Point mutations in a minibinder against an HD domain-containing protein

The binder covers a largely helical face of an HD domain-containing protein, where phenylalanines, leucines and a tryptophan form a hydrophobic patch bordered by polar side chains and loops. The binder has 64 residues in three helices, and its second helix lies across the patch. All structures and binding effects described here are computational predictions, with no experimental measurement behind them.

Target sequence: MKQITDLFDRHGESRYGEHVNQREHMLQCAKLAEDAGDTPAMIAAALLHDVGQFLEGAGDAAEDHGYDAAHEKLGEVFLSQWFPEAVTAPIALHVAAKRYLCAVEPGYLEGLSGASALSLNLQGGPFDEAECTAFEAHPFFKEALRLRRYDDLGKQPGVITPDVSHYIDIIQAAMK

Starting binder sequence: SRVVDRSIRLMRQLYEAEREGRSNEEKRRIYVDLLESIMAMWEEPLEAKEELSRRYKELAAEFQ

Predicted structure:
């Protein structure tokens, strides 16, 4: 019974997608930032960028609010008490960075994961020219793009990463 | 849920530590434990995630 149940759970996980779960995704993003030699703030941002998804109001009956844009804002609000803008601003901007790249980088839209492409439509689609100009003027424009690249790449099934305990000292160094 | 209860307890401890003016080292330690607890929610059913969101918002309003 348990062995059969375990196989069914594995097949069910495979059926839901050829993507990583959320813990694996966040750890892969942190590893990508670390391997790139990015700052402690960016490694922390990569690790924590989706924490708002755990705080969303899943009980909202209408999908009126249900756009993924809310999770990056909720994450920013939650983290800002203990992390500086160097961590929280790239997080708040990482959905905007997706919309920007869709507008300016040929082929980027076609490379999005299914989940990222679906949420893009709910988030307003690719930026127009005025939105691109405004986003390029943001002080954390480059950091938001780097975080977006880690977010896009950190979706590889079977990649080995350190666990959260590896990143604890880096998180603490990035805190206010 | 046990993960939800732990997460809310840690959030409360952090808010109280801030009000009491405890050291940054103490608050950081609590916050790291809180982040680890929240990230464990990925294994939890939808009802637990809804419970966490509701209780977090209630707790945040209590300290605002």
């Amino acid at each position: 019974m348990k062995q059969i149940t375990d196989l069914f759970d594995r097949h069910g996980e495979s059926r839901y997608g050829e993507h990583v779960n959320q813990r694996e995704h966040m750890l892969q993003c942190a590893k990508l930032a670390e391997d790139a030699g990015d700052t402690p703030a960016m490694i922390a941002a990569a690790l924590l960028h989706d924490v708002g998804q755990f705080l969303e109001g899943a009980g909202d009956a209408a999908e009126d609010h249900g756009y993924d844009a809310a999770h990056e804002k909720l994450g920013e609000v939650f983290l800002s008490q203990w992390f500086p803008e160097a961590v929280t601003a790239p997080i708040a901007l990482h959905v905007a960075a997706k919309r920007y790249l869709c507008a300016v980088e040929p082929g980027y839209l076609e490379g999005l994961s299914g989940a990222s492409a679906l949420s893009l439509n709910l988030q307003g689609g690719p930026f127009d020219e005025a939105e691109c100009t405004a986003f390029e003027a943001h002080p954390f424009f480059k950091e938001a793009l780097r975080l977006r690249r880690y977010d896009d790449l950190g979706k590889q099934p079977g990649v080995i990463t350190p666990d959260v305990s590896h990143y604890i000292d880096i998180i603490q160094a990035a805190m206010k | 849920s046990r993960v939800v209860d732990r997460s809310i307890r840690l959030m409360r401890q952090l808010y109280e530590a801030e009000r009491e003016g405890r050291s940054n080292e103490e608050k950081r330690r609590i916050y790291v434990d809180l982040l680890e607890s929240i990230m464990a929610m990925w294994e939890e059913p939808l009802e637990a995630k809804e419970e966490l969101s509701r209780r977090y918002k209630e707790l945040a309003a209590e300290f605002q």

Each mutant is made from the running best and compared with it, beginning with the starting design. Mutations are always in the binder.

Methionine 39 to glutamine, in helix 2, is expected to reduce affinity. Met39 rests against Leu47 and Val164 of the target, while the mutant cannot be placed reliably. Glutamine has a similar length, so the likely cost lies in bringing a polar amide between two aliphatic side chains.

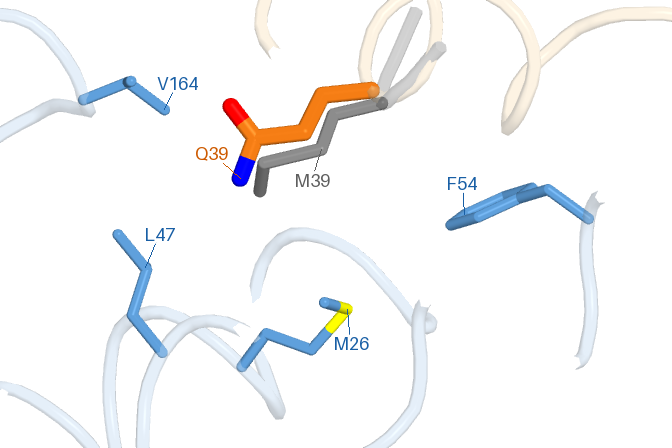
Methionine 39 to glutamine, laid onto the earlier design's pose, with the old side chain in gray, the new one in orange and target Met26, Leu47, Phe54 and Val164 in blue. Each close-up shows one of several predicted models, with close polar atoms joined by dashes; a bond that most other predictions lack is treated as absent in the text.

Isoleucine 38 to leucine, also in helix 2, leaves computed binding about the same. Ile38 touches the target's Phe54 and Phe78, and leucine keeps only Phe78. Elsewhere, gains and losses appear to balance: binder Met11 reaches target Phe78 as binder Tyr31 leaves it, for example, and binder Leu35 trades target Leu48 and Phe83 for Ile171. The mutation is not kept.

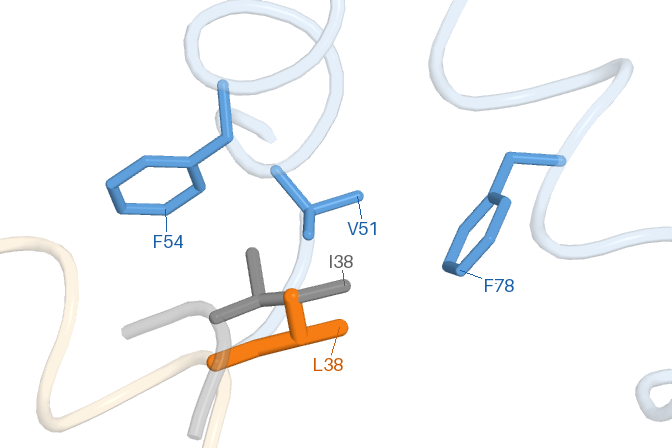
Isoleucine 38 to leucine, beside target Val51, Phe54 and Phe78.

Arginine 28 to tryptophan is disfavored by the calculation. From early in helix 2, Arg28 lies along target Met175 and hydrogen bonds to the backbone of target Lys176. The mutant has no dependable pose, but a rigid indole plausibly cannot copy the flexible reach of arginine.

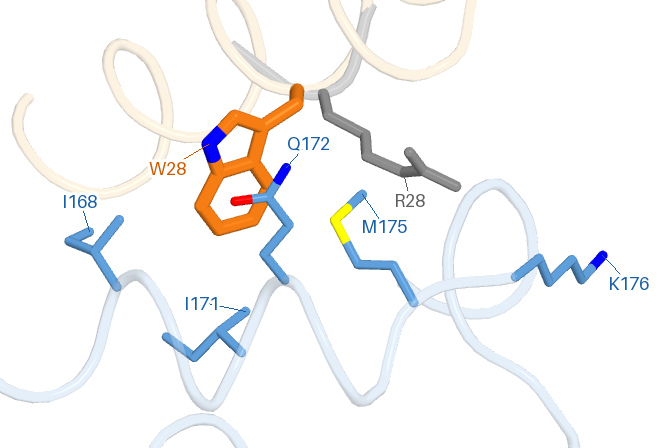
Arginine 28 to tryptophan, with target Ile168, Ile171, Gln172, Met175 and Lys176.

With methionine 41 to valine, the design is predicted to bind more weakly. Met41, late in helix 2, leans on target Phe54, and the placement of the mutant is uncertain. Valine is shorter and less suited to a helix, and either property could contribute.

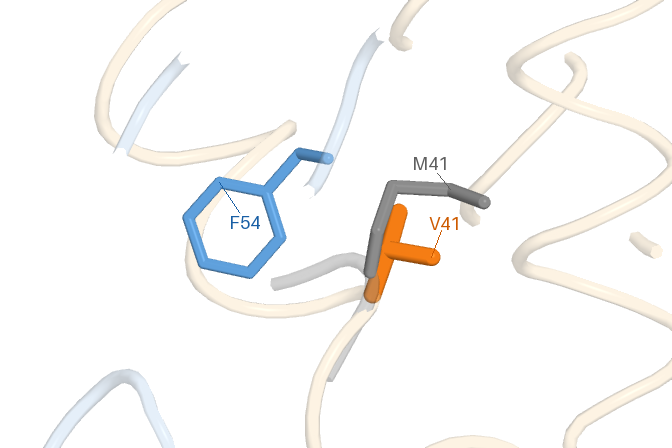
Methionine 41 to valine, next to target Phe54.

Isoleucine 38 to arginine ranks lower. Isoleucine's contacts with target Phe54 and Phe78 give way to a complex too uncertain to interpret. Since leucine is tolerated here, the probable difficulty is fitting a long, charged side chain into a hydrophobic site.

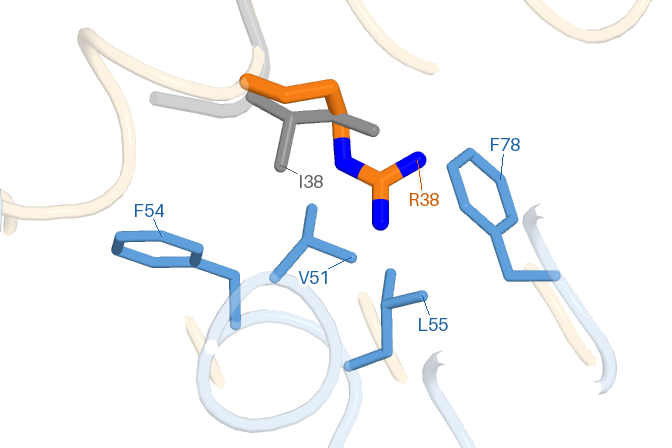
Arginine in place of isoleucine 38, overlaid on the earlier design's pose among target Val51, Phe54, Leu55 and Phe78.

For methionine 39 to tryptophan, computed binding goes down. No trustworthy pose shows what becomes of the contacts with target Leu47 and Val164. Tryptophan is hydrophobic, but its double ring may be too bulky for the space that methionine fills.

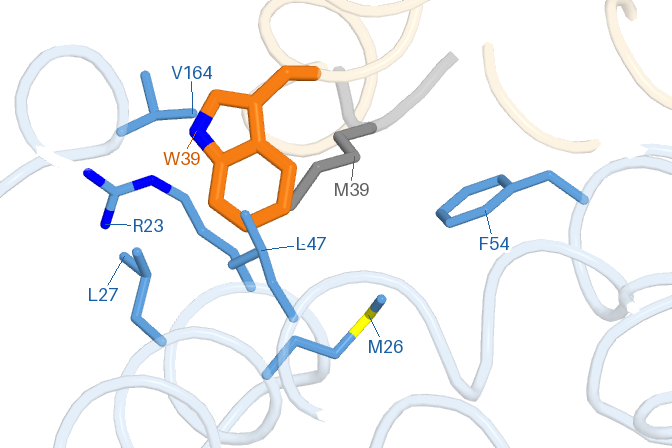
Methionine 39 to tryptophan, with target Arg23, Met26, Leu27, Leu47, Phe54 and Val164.

Methionine 39 to tyrosine is also disfavored, again without a reliable model of the complex. With glutamine, tryptophan and tyrosine all ranking below methionine, the site by target Leu47 and Val164 seems to prefer a side chain that is both nonpolar and flexible. The starting design remains the running best.

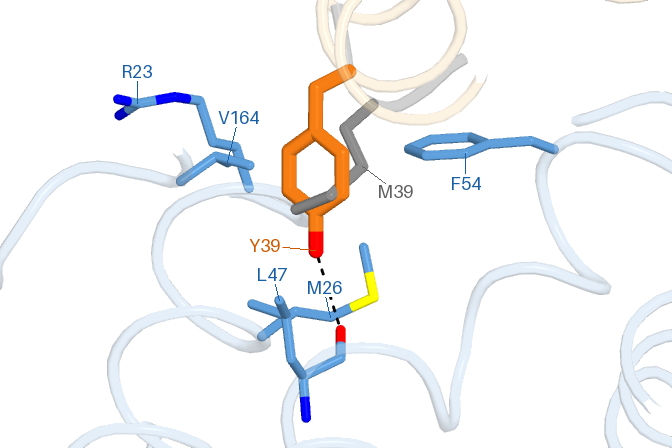
Methionine 39 to tyrosine, with target Arg23, Met26, Leu47, Phe54 and Val164.

Glutamate 18 to threonine, in helix 1, is expected to enhance affinity greatly. Glu18 only grazes target Trp82, whereas threonine sits against it and forms a hydrogen bond with it. A small side chain with both a hydroxyl and a methyl group probably suits the indole better than a carboxylate does.

The binder also shifts, and its Tyr15 now meets target Gln81 and Trp82, hydrogen bonding to Gln81. Binder Arg28 gives up target Met175 and Lys176, and binder Tyr31 leaves target Phe78, so the gain may reflect the new seating as well as the local contact. Thr18 is carried forward.

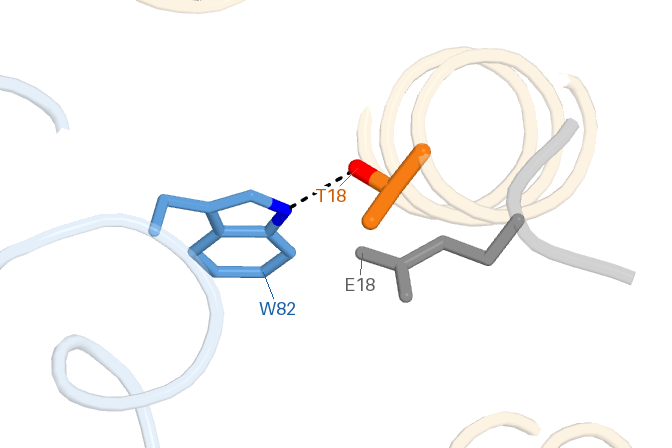
Glutamate 18 to threonine, beside target Trp82.

Isoleucine 38 to leucine, now made alongside Thr18, ranks higher. In this pose Ile38 touches target Val51 and Phe54. Leucine retains only Phe54, and binder Met41 loses its own contact with that ring, so the contacts do not explain the gain. The same mutation is neutral in the starting design, which suggests that its effect depends on how the binder sits. Leu38 joins the running best.

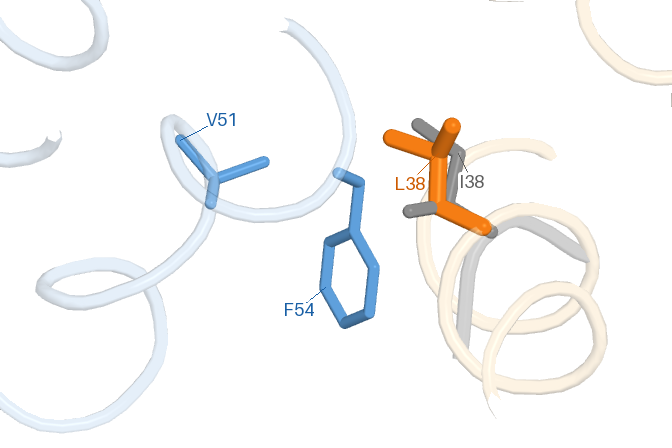
Isoleucine 38 to leucine, with target Val51 and Phe54.

The asparagine 24 to arginine mutant is predicted to bind far more weakly. At the start of helix 2, Asn24 touches target Met175 and hydrogen bonds to the backbone of target Lys176. Arginine keeps the bond but loses Met175, and the binder moves. Although binder Arg28 and Tyr31 pick up contacts, Tyr15 and Thr18 no longer lie against target Trp82, and binder Lys27 leaves Met175. The longer side chain may push the binder out of the seating that helix 1 needs.

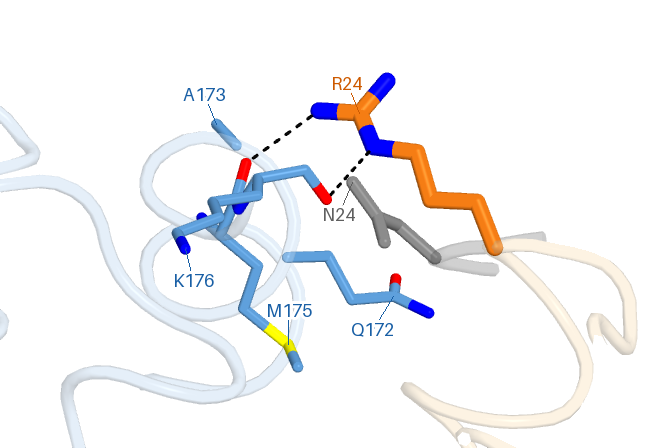
Asparagine 24 to arginine, near target Gln172, Ala173, Met175 and Lys176.

Leucine 38 to phenylalanine makes no clear difference to the ranking. The ring keeps target Phe54 and adds Leu55, while binder Met11 and Leu34 gain target Leu55 and Phe78, respectively. The site seems to accept a larger hydrophobic residue without rewarding the extra contact, and Leu38 stays.

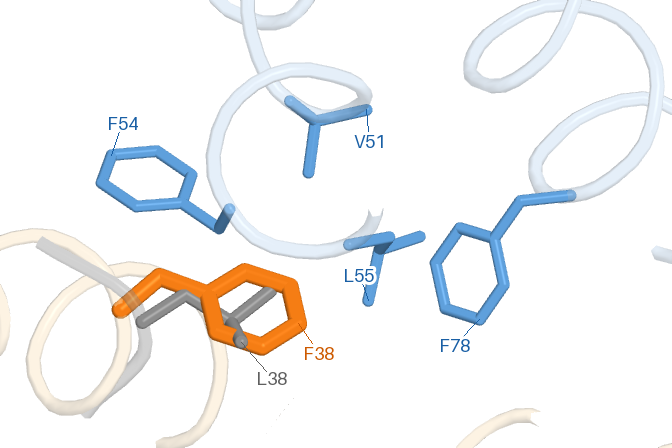
Leucine 38 to phenylalanine, among target Val51, Phe54, Leu55 and Phe78.

With glutamate 36 to glutamine, in helix 2, computed binding goes down sharply. Glu36 lies against target Val164, but glutamine makes no lasting contact. Binder Asn24 and Lys27 also lose target Met175, and the salt bridge from binder Arg28 to target Asp169 disappears. The two side chains are nearly the same shape, which points to the negative charge as the useful feature.

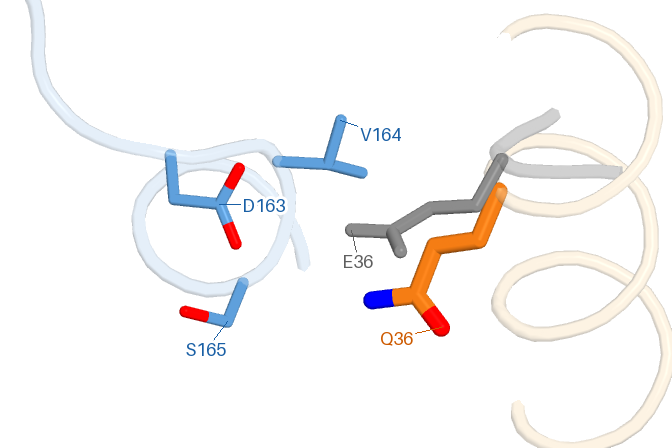
Glutamate 36 to glutamine, with target Asp163, Val164 and Ser165.

Tryptophan 42 to lysine is strongly disfavored by the calculation. At the end of helix 2, Trp42 covers target Asn21 and Gln22. Lysine finds no stable partner, and the pose changes. Lost packing may be part of the cause, and a positive charge may be unwelcome where a target helix begins, close to target Arg23.

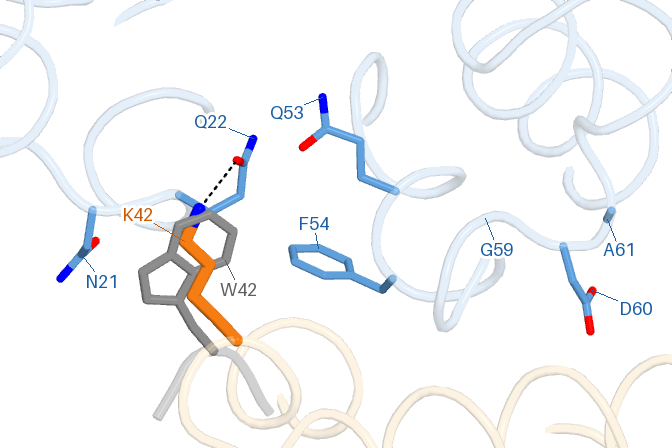
Tryptophan 42 to lysine, with target residues including Asn21, Gln22, Gln53 and Phe54.

Tyrosine 15 to isoleucine, in helix 1, is expected to reduce affinity by a wide margin. Tyr15 hydrogen bonds to target Gln81 and rests on both Gln81 and Trp82, which isoleucine scarcely reaches. Hydrophobic character alone apparently cannot replace the long ring and its hydroxyl.

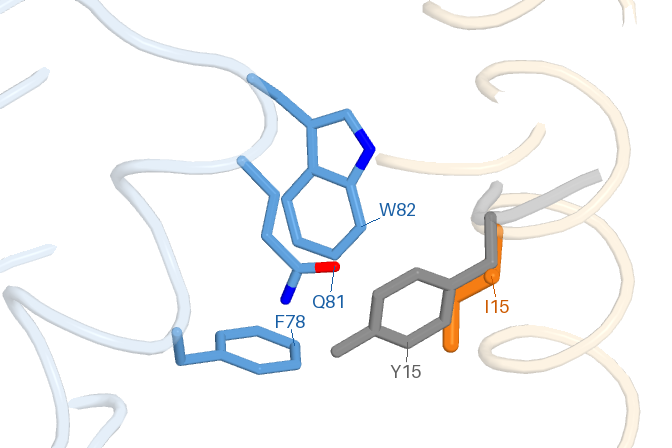
Tyrosine 15 to isoleucine, facing target Phe78, Gln81 and Trp82.

The tryptophan 42 to glutamate mutant is predicted to bind more tightly. Glutamate preserves the contacts with target Asn21 and Gln22 and adds a hydrogen bond to the Gln22 backbone. Free backbone NH groups at the start of a helix are good partners for a carboxylate, which could explain why glutamate and lysine have opposite effects here. Glu42 is carried forward with Thr18 and Leu38.

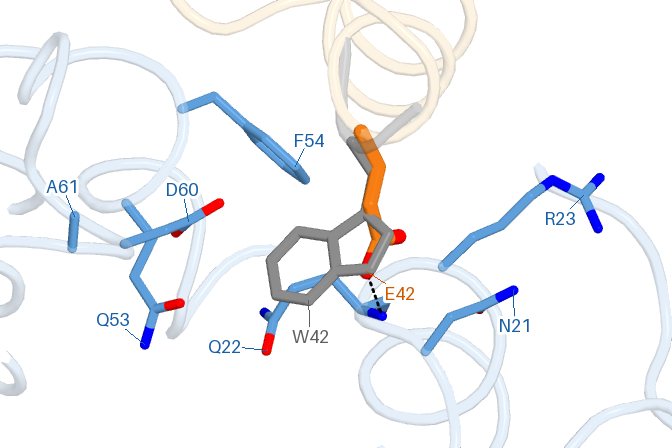
Tryptophan 42 to glutamate, with target residues including Asn21, Gln22, Arg23 and Phe54.

Asparagine 24 to threonine ranks about level with the running best. Asn24 here hydrogen bonds to the backbones of target Met175 and Lys176. Threonine loses both bonds but still touches Met175, and binder Tyr31 loses target Leu79. Taken with the arginine mutant, this suggests that a compact fit against Met175 matters more than the hydrogen bonds. Asn24 is retained.

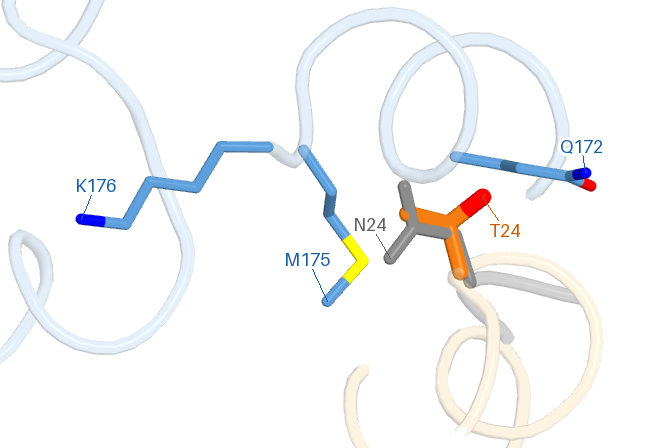
Asparagine 24 to threonine, near target Gln172, Met175 and Lys176.

Glutamate 50 to aspartate, in helix 3, leaves predicted affinity essentially unchanged. Glu50 just brushes Gly57 and Ala58 in a target loop, whereas aspartate contacts Ala58 and hydrogen bonds to the backbones of Ala58 and Gly59. Such bonds at the edge of an interface may do little more than replace bonds to water. Glu50 stays.

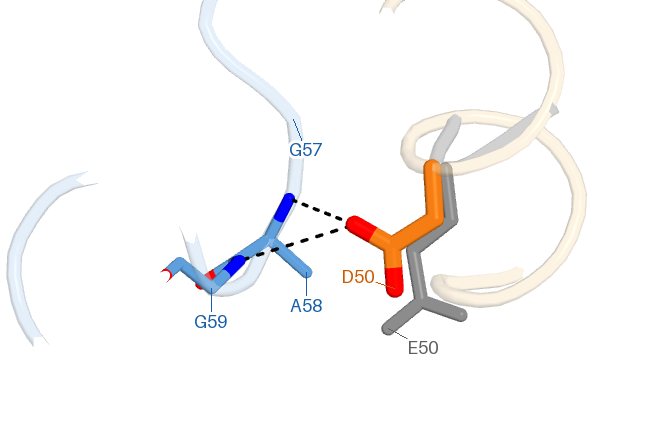
Glutamate 50 to aspartate, beside target Gly57, Ala58 and Gly59.

The best design overall combines glutamate 18 to threonine, isoleucine 38 to leucine and tryptophan 42 to glutamate. It ranks far higher than the starting design, and its interface is predicted with confidence.

Final binder sequence: SRVVDRSIRLMRQLYEATREGRSNEEKRRIYVDLLESLMAMEEEPLEAKEELSRRYKELAAEFQ

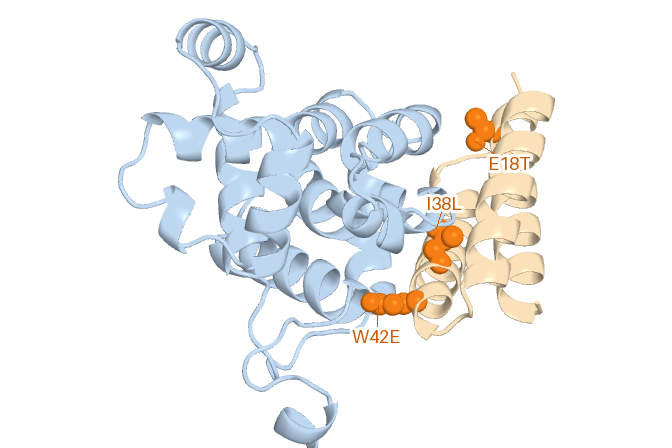
The whole final complex, with the target in pale blue, the binder in pale orange and the changed side chains Thr18, Leu38 and Glu42 as orange spheres.

The predictions favor a binder with a hydrophobic stripe along helix 2. Binder Tyr31 meets target Leu79, Trp82, Phe83 and Ile171, while binder Val32 and Leu35 cover the area around target Leu47, Val164 and Ile168. Position 39 does best with flexible, nonpolar methionine. Position 38 needs a hydrophobic side chain against target Phe54, with leucine ahead of isoleucine once Thr18 is present and phenylalanine about equal to leucine.

Around this stripe, the calculation favors Tyr15 and Thr18 on helix 1, which combine packing with hydrogen bonds at target Gln81 and Trp82. It also favors two acidic binder residues: Glu42 at the backbone of target Gln22, and Glu36, which forms a salt bridge with target Arg23 in the final model. At the other end of helix 2, it prefers a compact residue at position 24 against target Met175, and it retains Arg28, which pairs with target Asp169.

The choices to avoid, on these predictions, are an amide or an aromatic ring at binder position 39, arginine at 24 or 38, lysine at 42, tryptophan at 28 and loss of the charge at 36. Shorter branched side chains are disfavored at 15 and, in the starting design, at 41. Additional contacts, whether from a larger ring at 38 or hydrogen bonds at 50, do not by themselves raise computed binding.